Minibinder design against an HTH arsR-type domain-containing protein

The target was an HTH arsR-type domain-containing protein from Bacteria candidate phyla.

Target sequence: MDIKNVKTLERVFKGVGNHNRIRILLLISEKPAITLDEIVKVMKANYYTIAEHVNRLKSAGLIIKKYQGRFVGHSLSPYGEKMVKILKGFIG

Starting binder sequence: MSDIIEAIIEALRSVQPSSNYEEAEREFRELLRERLAEFFSDPRRRRRLFDGFIDLFREAAREAAAAAQ

Here is the predicted structure of the unmutated complex.
């Protein structure tokens, strides 16, 4: 196993080491191109807290930004898609 | 949730460093099967999770190969 592959997977798994980040990732899977403001409304939480969670998901490689002019939406990366399938397997 | 994720990370770390991807994947599959059996008794759930983790492992391998270009 290449050491780079292990570090990549560790980063990706740590990105979902928080229950709010899991909820946000699942929300993005249900509503592609969802904006940060929409995530904040659904999560009913502080804007800066949600922005930090979204940023951590992006840094972990789980989500990507989708630009539509001035509007920024969020969608799953290939890692994000596979992680959502895993997370749904845990739930049931 | 975090318990099974940590167990999977430990399994990844215990796979020996190797230039042979196929051997590394085979080792990970064996360890993953063992770890999933520790956390889940339902064989259908184990199979779905097993396939999901293998997909993720392969995605990381594809990314590593692309980054080496």
């Amino acid at each position: 196993m290449d050491i780079k592959n292990v570090k990549t997977l560790e980063r990706v798994f740590k990105g979902v080491g928080n229950h709010n980040r899991i909820r946000i990732l699942l929300l993005i899977s249900e509503k592609p191109a969802i904006t940060l403001d929409e995530i904040v409304k659904v999560m009913k939480a502080n804007y800066y807290t949600i922005a930090e969670h979204v940023n951590r998901l992006k840094s972990a490689g789980l989500i990507i930004k989708k630009y539509q002019g001035r509007f920024v939406g969020h969608s799953l990366s290939p890692y994000g898609e596979k992680m959502v399938k895993i997370l749904k397997g845990f739930i049931g | 949730m975090s318990d099974i994720i940590e167990a999977i990370i430990e399994a990844l770390r215990s796979v020996q460093p190797s230039s042979n991807y196929e051997e590394a994947e085979r080792e990970f599959r064996e360890l993953l099967r063992e770890r999933l059996a520790e956390f889940f008794s339902d064989p259908r759930r184990r199979r779905r999770l097993f396939d999901g983790f293998i997909d993720l492992f392969r995605e990381a391998a594809r990314e590593a190969a692309a980054a080496a270009q």

All structures and outcomes described here were predicted by a model, and none was measured in an experiment.

Step 1. The swap G52Q, in the binder's third helix, was predicted to stabilize the complex greatly. Gly52 had only grazed the target's Ile86, whereas Gln52 lay against the target's Lys85. Elsewhere, binder Ile5, Arg13 and Ala60 gained contacts with target Ile22, Glu10 and Asn5, respectively. Glutamine offers more surface than glycine and favors a helix more, so either property may have helped. This design became the template.

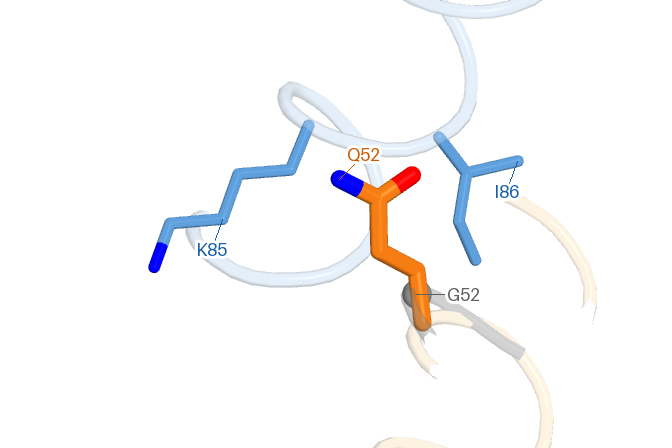
G52Q beside target Lys85 and Ile86, with the old side chain in gray, the new one in orange and target residues in blue. Only one of the repeated predictions is pictured each time, with dashes for its possible hydrogen bonds; the discussion ignores those that don't recur across predictions.

Step 2. With F40I and E63G together, computed binding went down sharply, and the model could not place the binder reliably. In the template, the binder's loop residue Phe40 rested on target Phe90, and Glu63, in the third helix, touched and hydrogen-bonded to target Tyr79. Isoleucine removed an aromatic ring and glycine removed a whole side chain, but their effects could not be separated. Neither swap was kept.

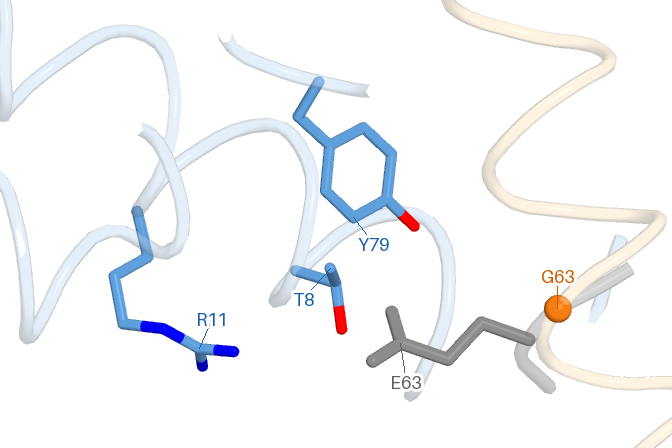
E63G, shown with target Thr8, Arg11 and Tyr79.

Step 3. F57R made the binder far less likely to bind, by the model. Phe57, on the binder's third helix, had covered the target's Asn5, Val6 and Leu9, and the arginine variant had no dependable docked structure. A charged group was probably a poor replacement for a ring against this largely nonpolar patch. The template kept Phe57.

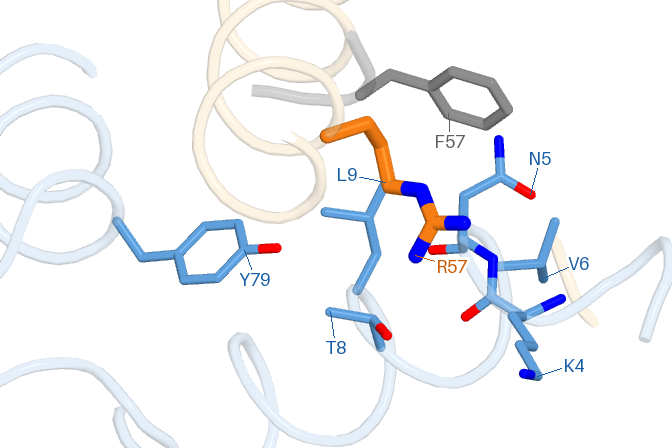
F57R, with the variant laid onto the earlier design's pose, near target Lys4, Asn5, Val6, Thr8, Leu9 and Tyr79.

Step 4. L12I and E63L came next, and predicted affinity fell steeply. In the binder's first helix, Ile12 met the same target residues as Leu12 had: Val6, Leu9, Glu10 and Phe13. Binder Leu63 still touched target Tyr79 but could not hydrogen-bond to it. Binder Leu49 also lost target Ile86, and binder Ala60 lost target Asn5. Isoleucine's different branching or the change at 63 could have shifted the fit, and both swaps were dropped.

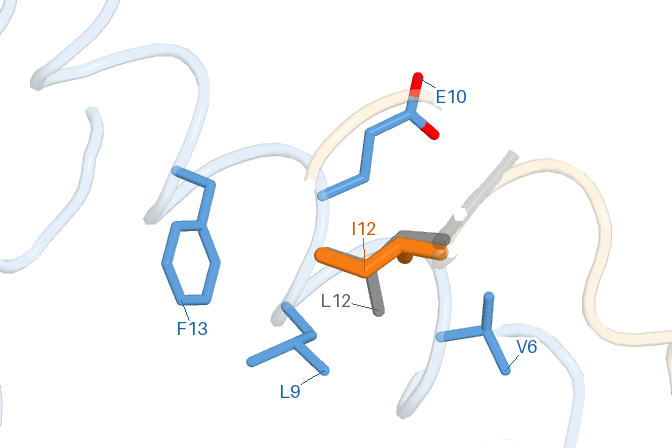
L12I among target Val6, Leu9, Glu10 and Phe13.

Step 5. The pair S19K and F57K was predicted to destabilize the complex severely, leaving the binding mode uncertain. The binder's loop residue Ser19 had only brushed target Asp2, while Phe57 had rested on target Asn5, Val6 and Leu9. As in step 3, a positive charge replaced that ring, which made F57K the likelier cause, although S19K was not tested alone. The template stayed as it was.

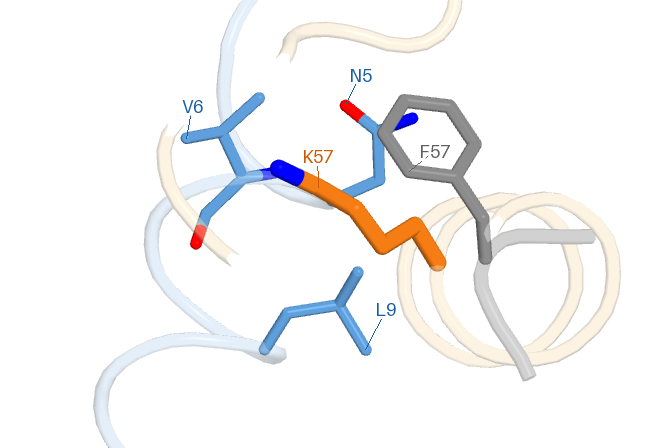
F57K, with the variant laid onto the earlier design's pose, beside target Asn5, Val6 and Leu9.

Step 6. When I5L was combined with E63W, computed binding went far down. Ile5, in the binder's first helix, had contacted target Val16 and Ile22, and binder Glu63 had hydrogen-bonded to target Tyr79. One swap reshaped a nonpolar contact and the other replaced an acid with a bulky ring. With no trustworthy arrangement to inspect, the loss could not be assigned to either, and neither went forward.

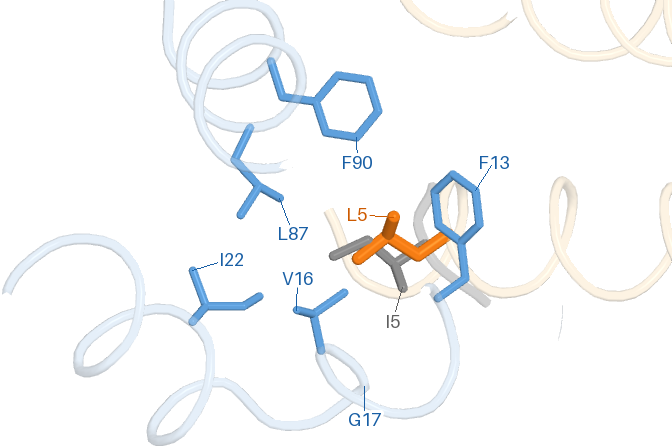
I5L, shown with target Phe13, Val16, Gly17, Ile22, Leu87 and Phe90.

Step 7. R45V and A67W, both in the third helix, left the binder much less likely to bind, by the model, and without a well-defined position. Binder Arg45 had hydrogen-bonded to the backbone of target Gly89 and Phe90, which a valine side chain cannot do. Binder Ala67 had made no lasting contact. Losing the arginine was a plausible cause, though the added tryptophan could also have interfered. Both were discarded.

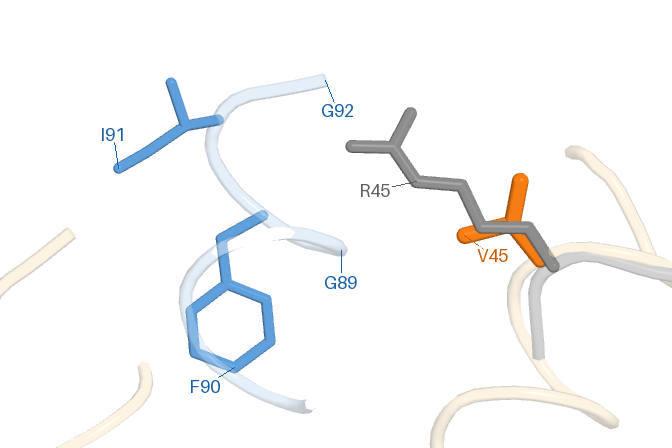
R45V next to target Gly89, Phe90, Ile91 and Gly92.

Step 8. After the single swap L56F, predicted affinity fell a long way, and the model settled on no reliable complex. Leu56, on the binder's third helix, had been nestled among target Leu9, Phe13, Tyr79, Lys82 and Ile86. Phenylalanine is also nonpolar, so the likely problem was shape, with a larger, rigid ring in a space suited to leucine. Leu56 remained in the template.

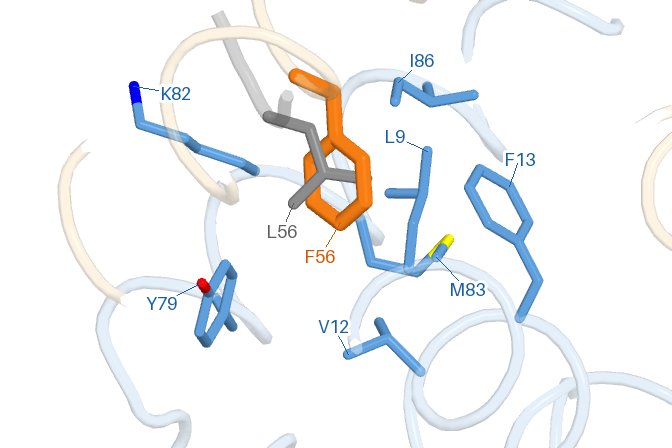
L56F amid target Leu9, Val12, Phe13, Tyr79, Lys82, Met83 and Ile86.

Step 9. S18R with R45D was predicted to destabilize the complex strongly, and the docking became uncertain. The binder's loop residue Ser18 had been only marginally in touch with target Asp2 and Ile3. Binder Arg45 had bonded to the backbone of target Gly89 and Phe90, at a helix end where exposed carbonyls generally favor a positive donor over an acid. This agreed with step 7, though again a second swap clouded the cause. The template was unchanged.

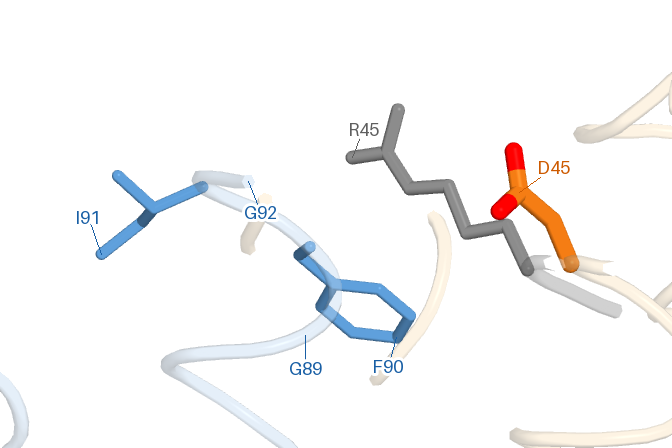
R45D near target Gly89, Phe90, Ile91 and Gly92.

Step 10. E59P sent computed binding down. Glu59 had lain against target Tyr79 and Lys82, whereas Pro59 only skimmed Lys82. Binder Met1, Ile5 and Asp55 picked up contacts, but binder Leu49, Gln52 and Ala60 lost theirs with target Ile86, Lys85 and Asn5, respectively. Proline removed an acid beside a lysine and may also have distorted the binder's third helix. It was not carried forward.

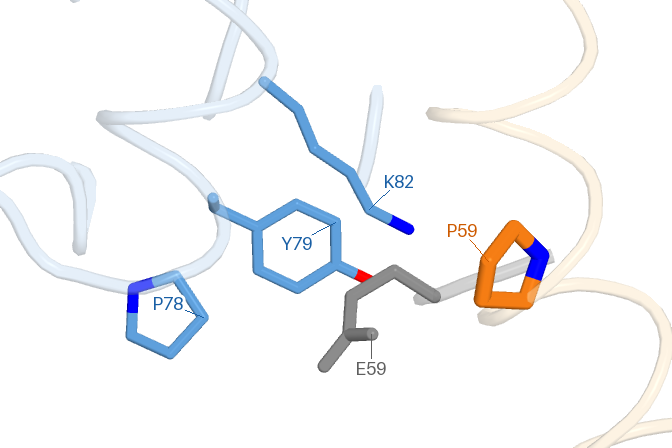
E59P facing target Pro78, Tyr79 and Lys82.

Step 11. S18D and F53H together brought a large fall in predicted affinity, with no credible placement of the binder. Binder Ser18 had been peripheral, close to target Asp2 and Ile3, while Phe53, in the third helix, had sat against target Phe13, Ile86 and Phe90. A polar histidine probably suited that hydrophobic surface poorly, but an acid near target Asp2 could have contributed too. Both swaps were set aside.

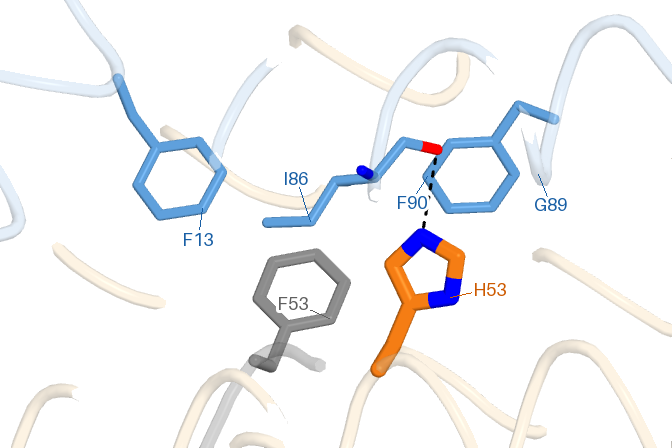
F53H with target Phe13, Ile86, Gly89 and Phe90.

Step 12. With M1L and A24W, the design was far less likely to bind, by the model. At the binder's N-terminus, Leu1 kept methionine's contacts with target Ile22 and Phe90 but not Ile91. In the second helix, Ala24 had scarcely reached target Val6, while Trp24 pressed against both Val6 and the target's Met1. Binder Ile5 traded target Ile22 for Phe90, binder Pro17 and Tyr21 gained contacts, and binder Val15 and Ala60 lost some. These mixed changes did not clearly explain the loss, and the template stood.

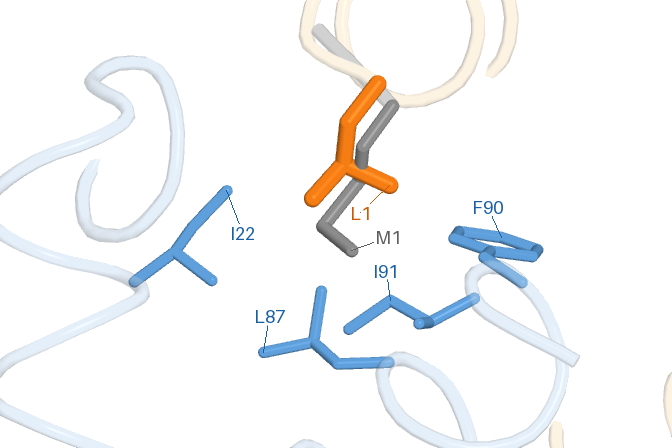
M1L alongside target Ile22, Leu87, Phe90 and Ile91.

Step 13. Q16R and E63D were introduced together, and predicted affinity rose. The binder's loop residue Gln16 had lightly touched target Ile3, and Arg16 found no steady partner. Binder Asp63 kept both the contact and the hydrogen bond with target Tyr79 using a shorter side chain, while binder Ile5 lost target Ile22. The contacts did not account for the gain, and neither swap could be credited alone. Both entered the template.

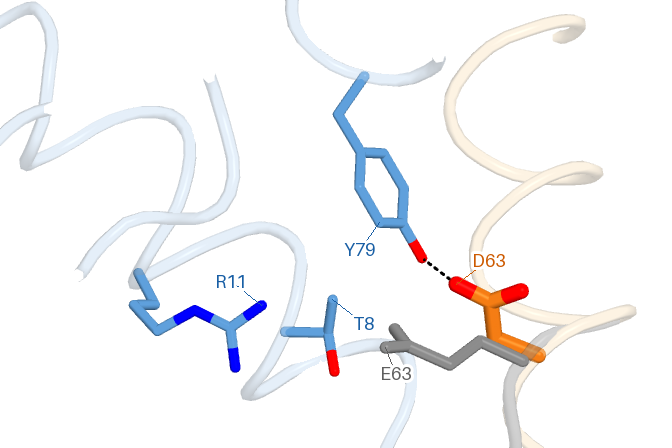
E63D, shown with target Thr8, Arg11 and Tyr79.

Step 14. Under F53I, computed binding went up sharply. Binder Ile53 kept phenylalanine's contacts with target Phe13 and Ile86 but gave up Phe90, which binder Ile8 now reached. Binder Glu59 formed a salt bridge with target Lys82, and binder Leu12 gained target Glu10 while losing Phe13. Binder Gln52 and Ala60 left target Lys85 and Leu9, respectively. Unlike the histidine of step 11, isoleucine was wholly nonpolar, and its smaller size may have let the helices settle more favorably. This design became the template.

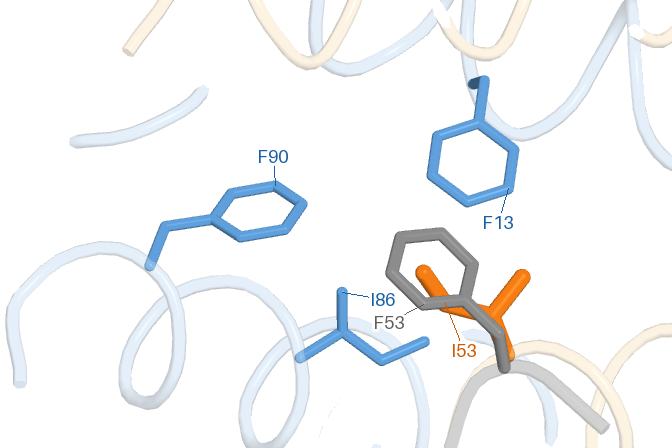
F53I against target Phe13, Ile86 and Phe90.

Step 15. D55V and D63W, both in the third helix, left predicted affinity about the same. Binder Asp55 had formed a salt bridge with target Lys82, which Val55 merely touched. Binder Trp63 replaced the hydrogen bond to target Tyr79 with contacts across Ser77, Pro78 and Tyr79. Binder Met1, Phe28 and Leu56 gained interactions, and binder Ala61 lost target Asn5. New packing may have offset the lost polar bonds, so neither bond appeared indispensable here. The template kept both aspartates.

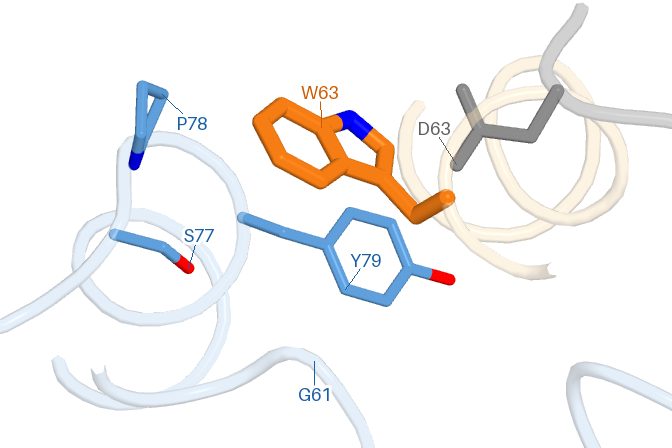
D63W, with the old binder laid onto the new pose, near target Gly61, Ser77, Pro78 and Tyr79.

Step 16. N20S made no appreciable difference to computed binding. The binder's loop residue Asn20 had just grazed target Ile3, and Ser20 made no consistent contact. Exchanging small polar residues at the rim probably gave up little. The swap was not adopted.

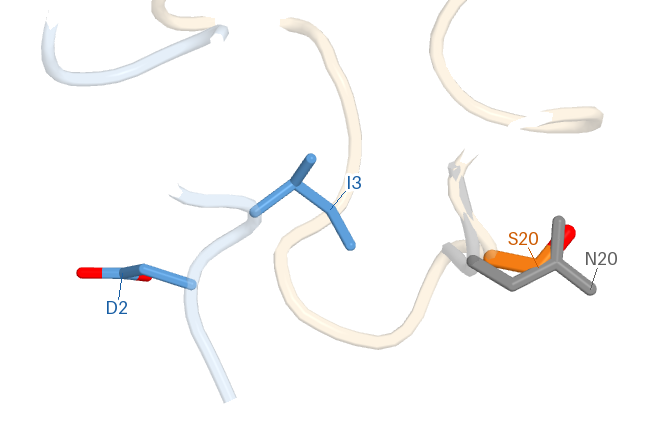
N20S near target Asp2 and Ile3.

Step 17. With S18A, the design was about as likely to bind as the template, by the model. Binder Ser18 had no steady partner, and Ala18 made glancing contact with the target's Met1 and Ile3. Binder Gln52 regained target Lys85, and binder Phe57 added a backbone hydrogen bond with target Asn5. These additions brought no clear predicted benefit, and Ser18 stayed.

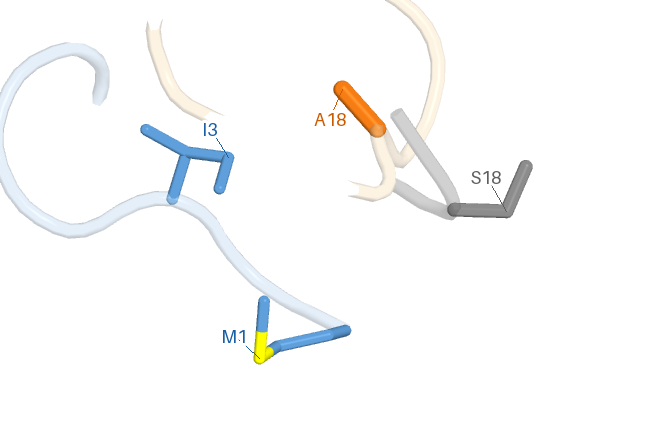
S18A beside target Met1 and Ile3.

The best design was the template from step 14, carrying Q16R, G52Q, F53I and E63D. Its predicted affinity was far above that of the starting binder, and its interface was modelled with confidence.

Final binder sequence: MSDIIEAIIEALRSVRPSSNYEEAEREFRELLRERLAEFFSDPRRRRRLFDQIIDLFREAARDAAAAAQ

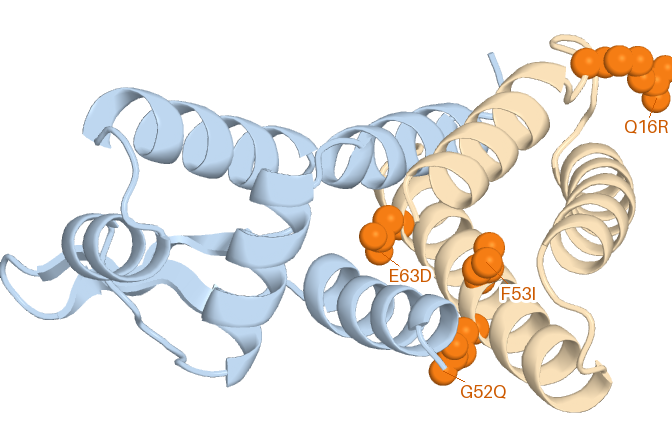
The whole final complex, with the target in pale blue, the binder in pale orange and side chains that differ from the start as orange spheres.

The predictions favored a close, nonpolar fit over the target's Val6, Leu9, Phe13, Ile86 and Phe90. The binder's first helix supplied Ile4, Ile5, Ile8, Ile9 and Leu12, with Met1 and Phe40 also resting on target Phe90. Its third helix supplied Leu49, Ile53, Leu56 and Phe57. Single swaps gave the clearest preferences: isoleucine over phenylalanine at 53, leucine over phenylalanine at 56, and phenylalanine over arginine at 57. Glutamine was strongly favored over glycine at 52, although its contact with target Lys85 did not persist.

Around this core, the favored design placed binder Arg13 against target Glu10, Arg45 against the backbone of target Gly89 and Phe90, Asp55 and Glu59 against target Lys82, and Asp63 against target Tyr79. Support for Arg45 came only from paired swaps, and positions 55 and 63 tolerated a joint change to nonpolar residues. Small swaps at loop positions 18 and 20 mattered little. The predictions argued against a positive charge at binder position 57, an aromatic ring at 56, proline at 59 and, less certainly, a polar ring at 53 or the loss of Arg45.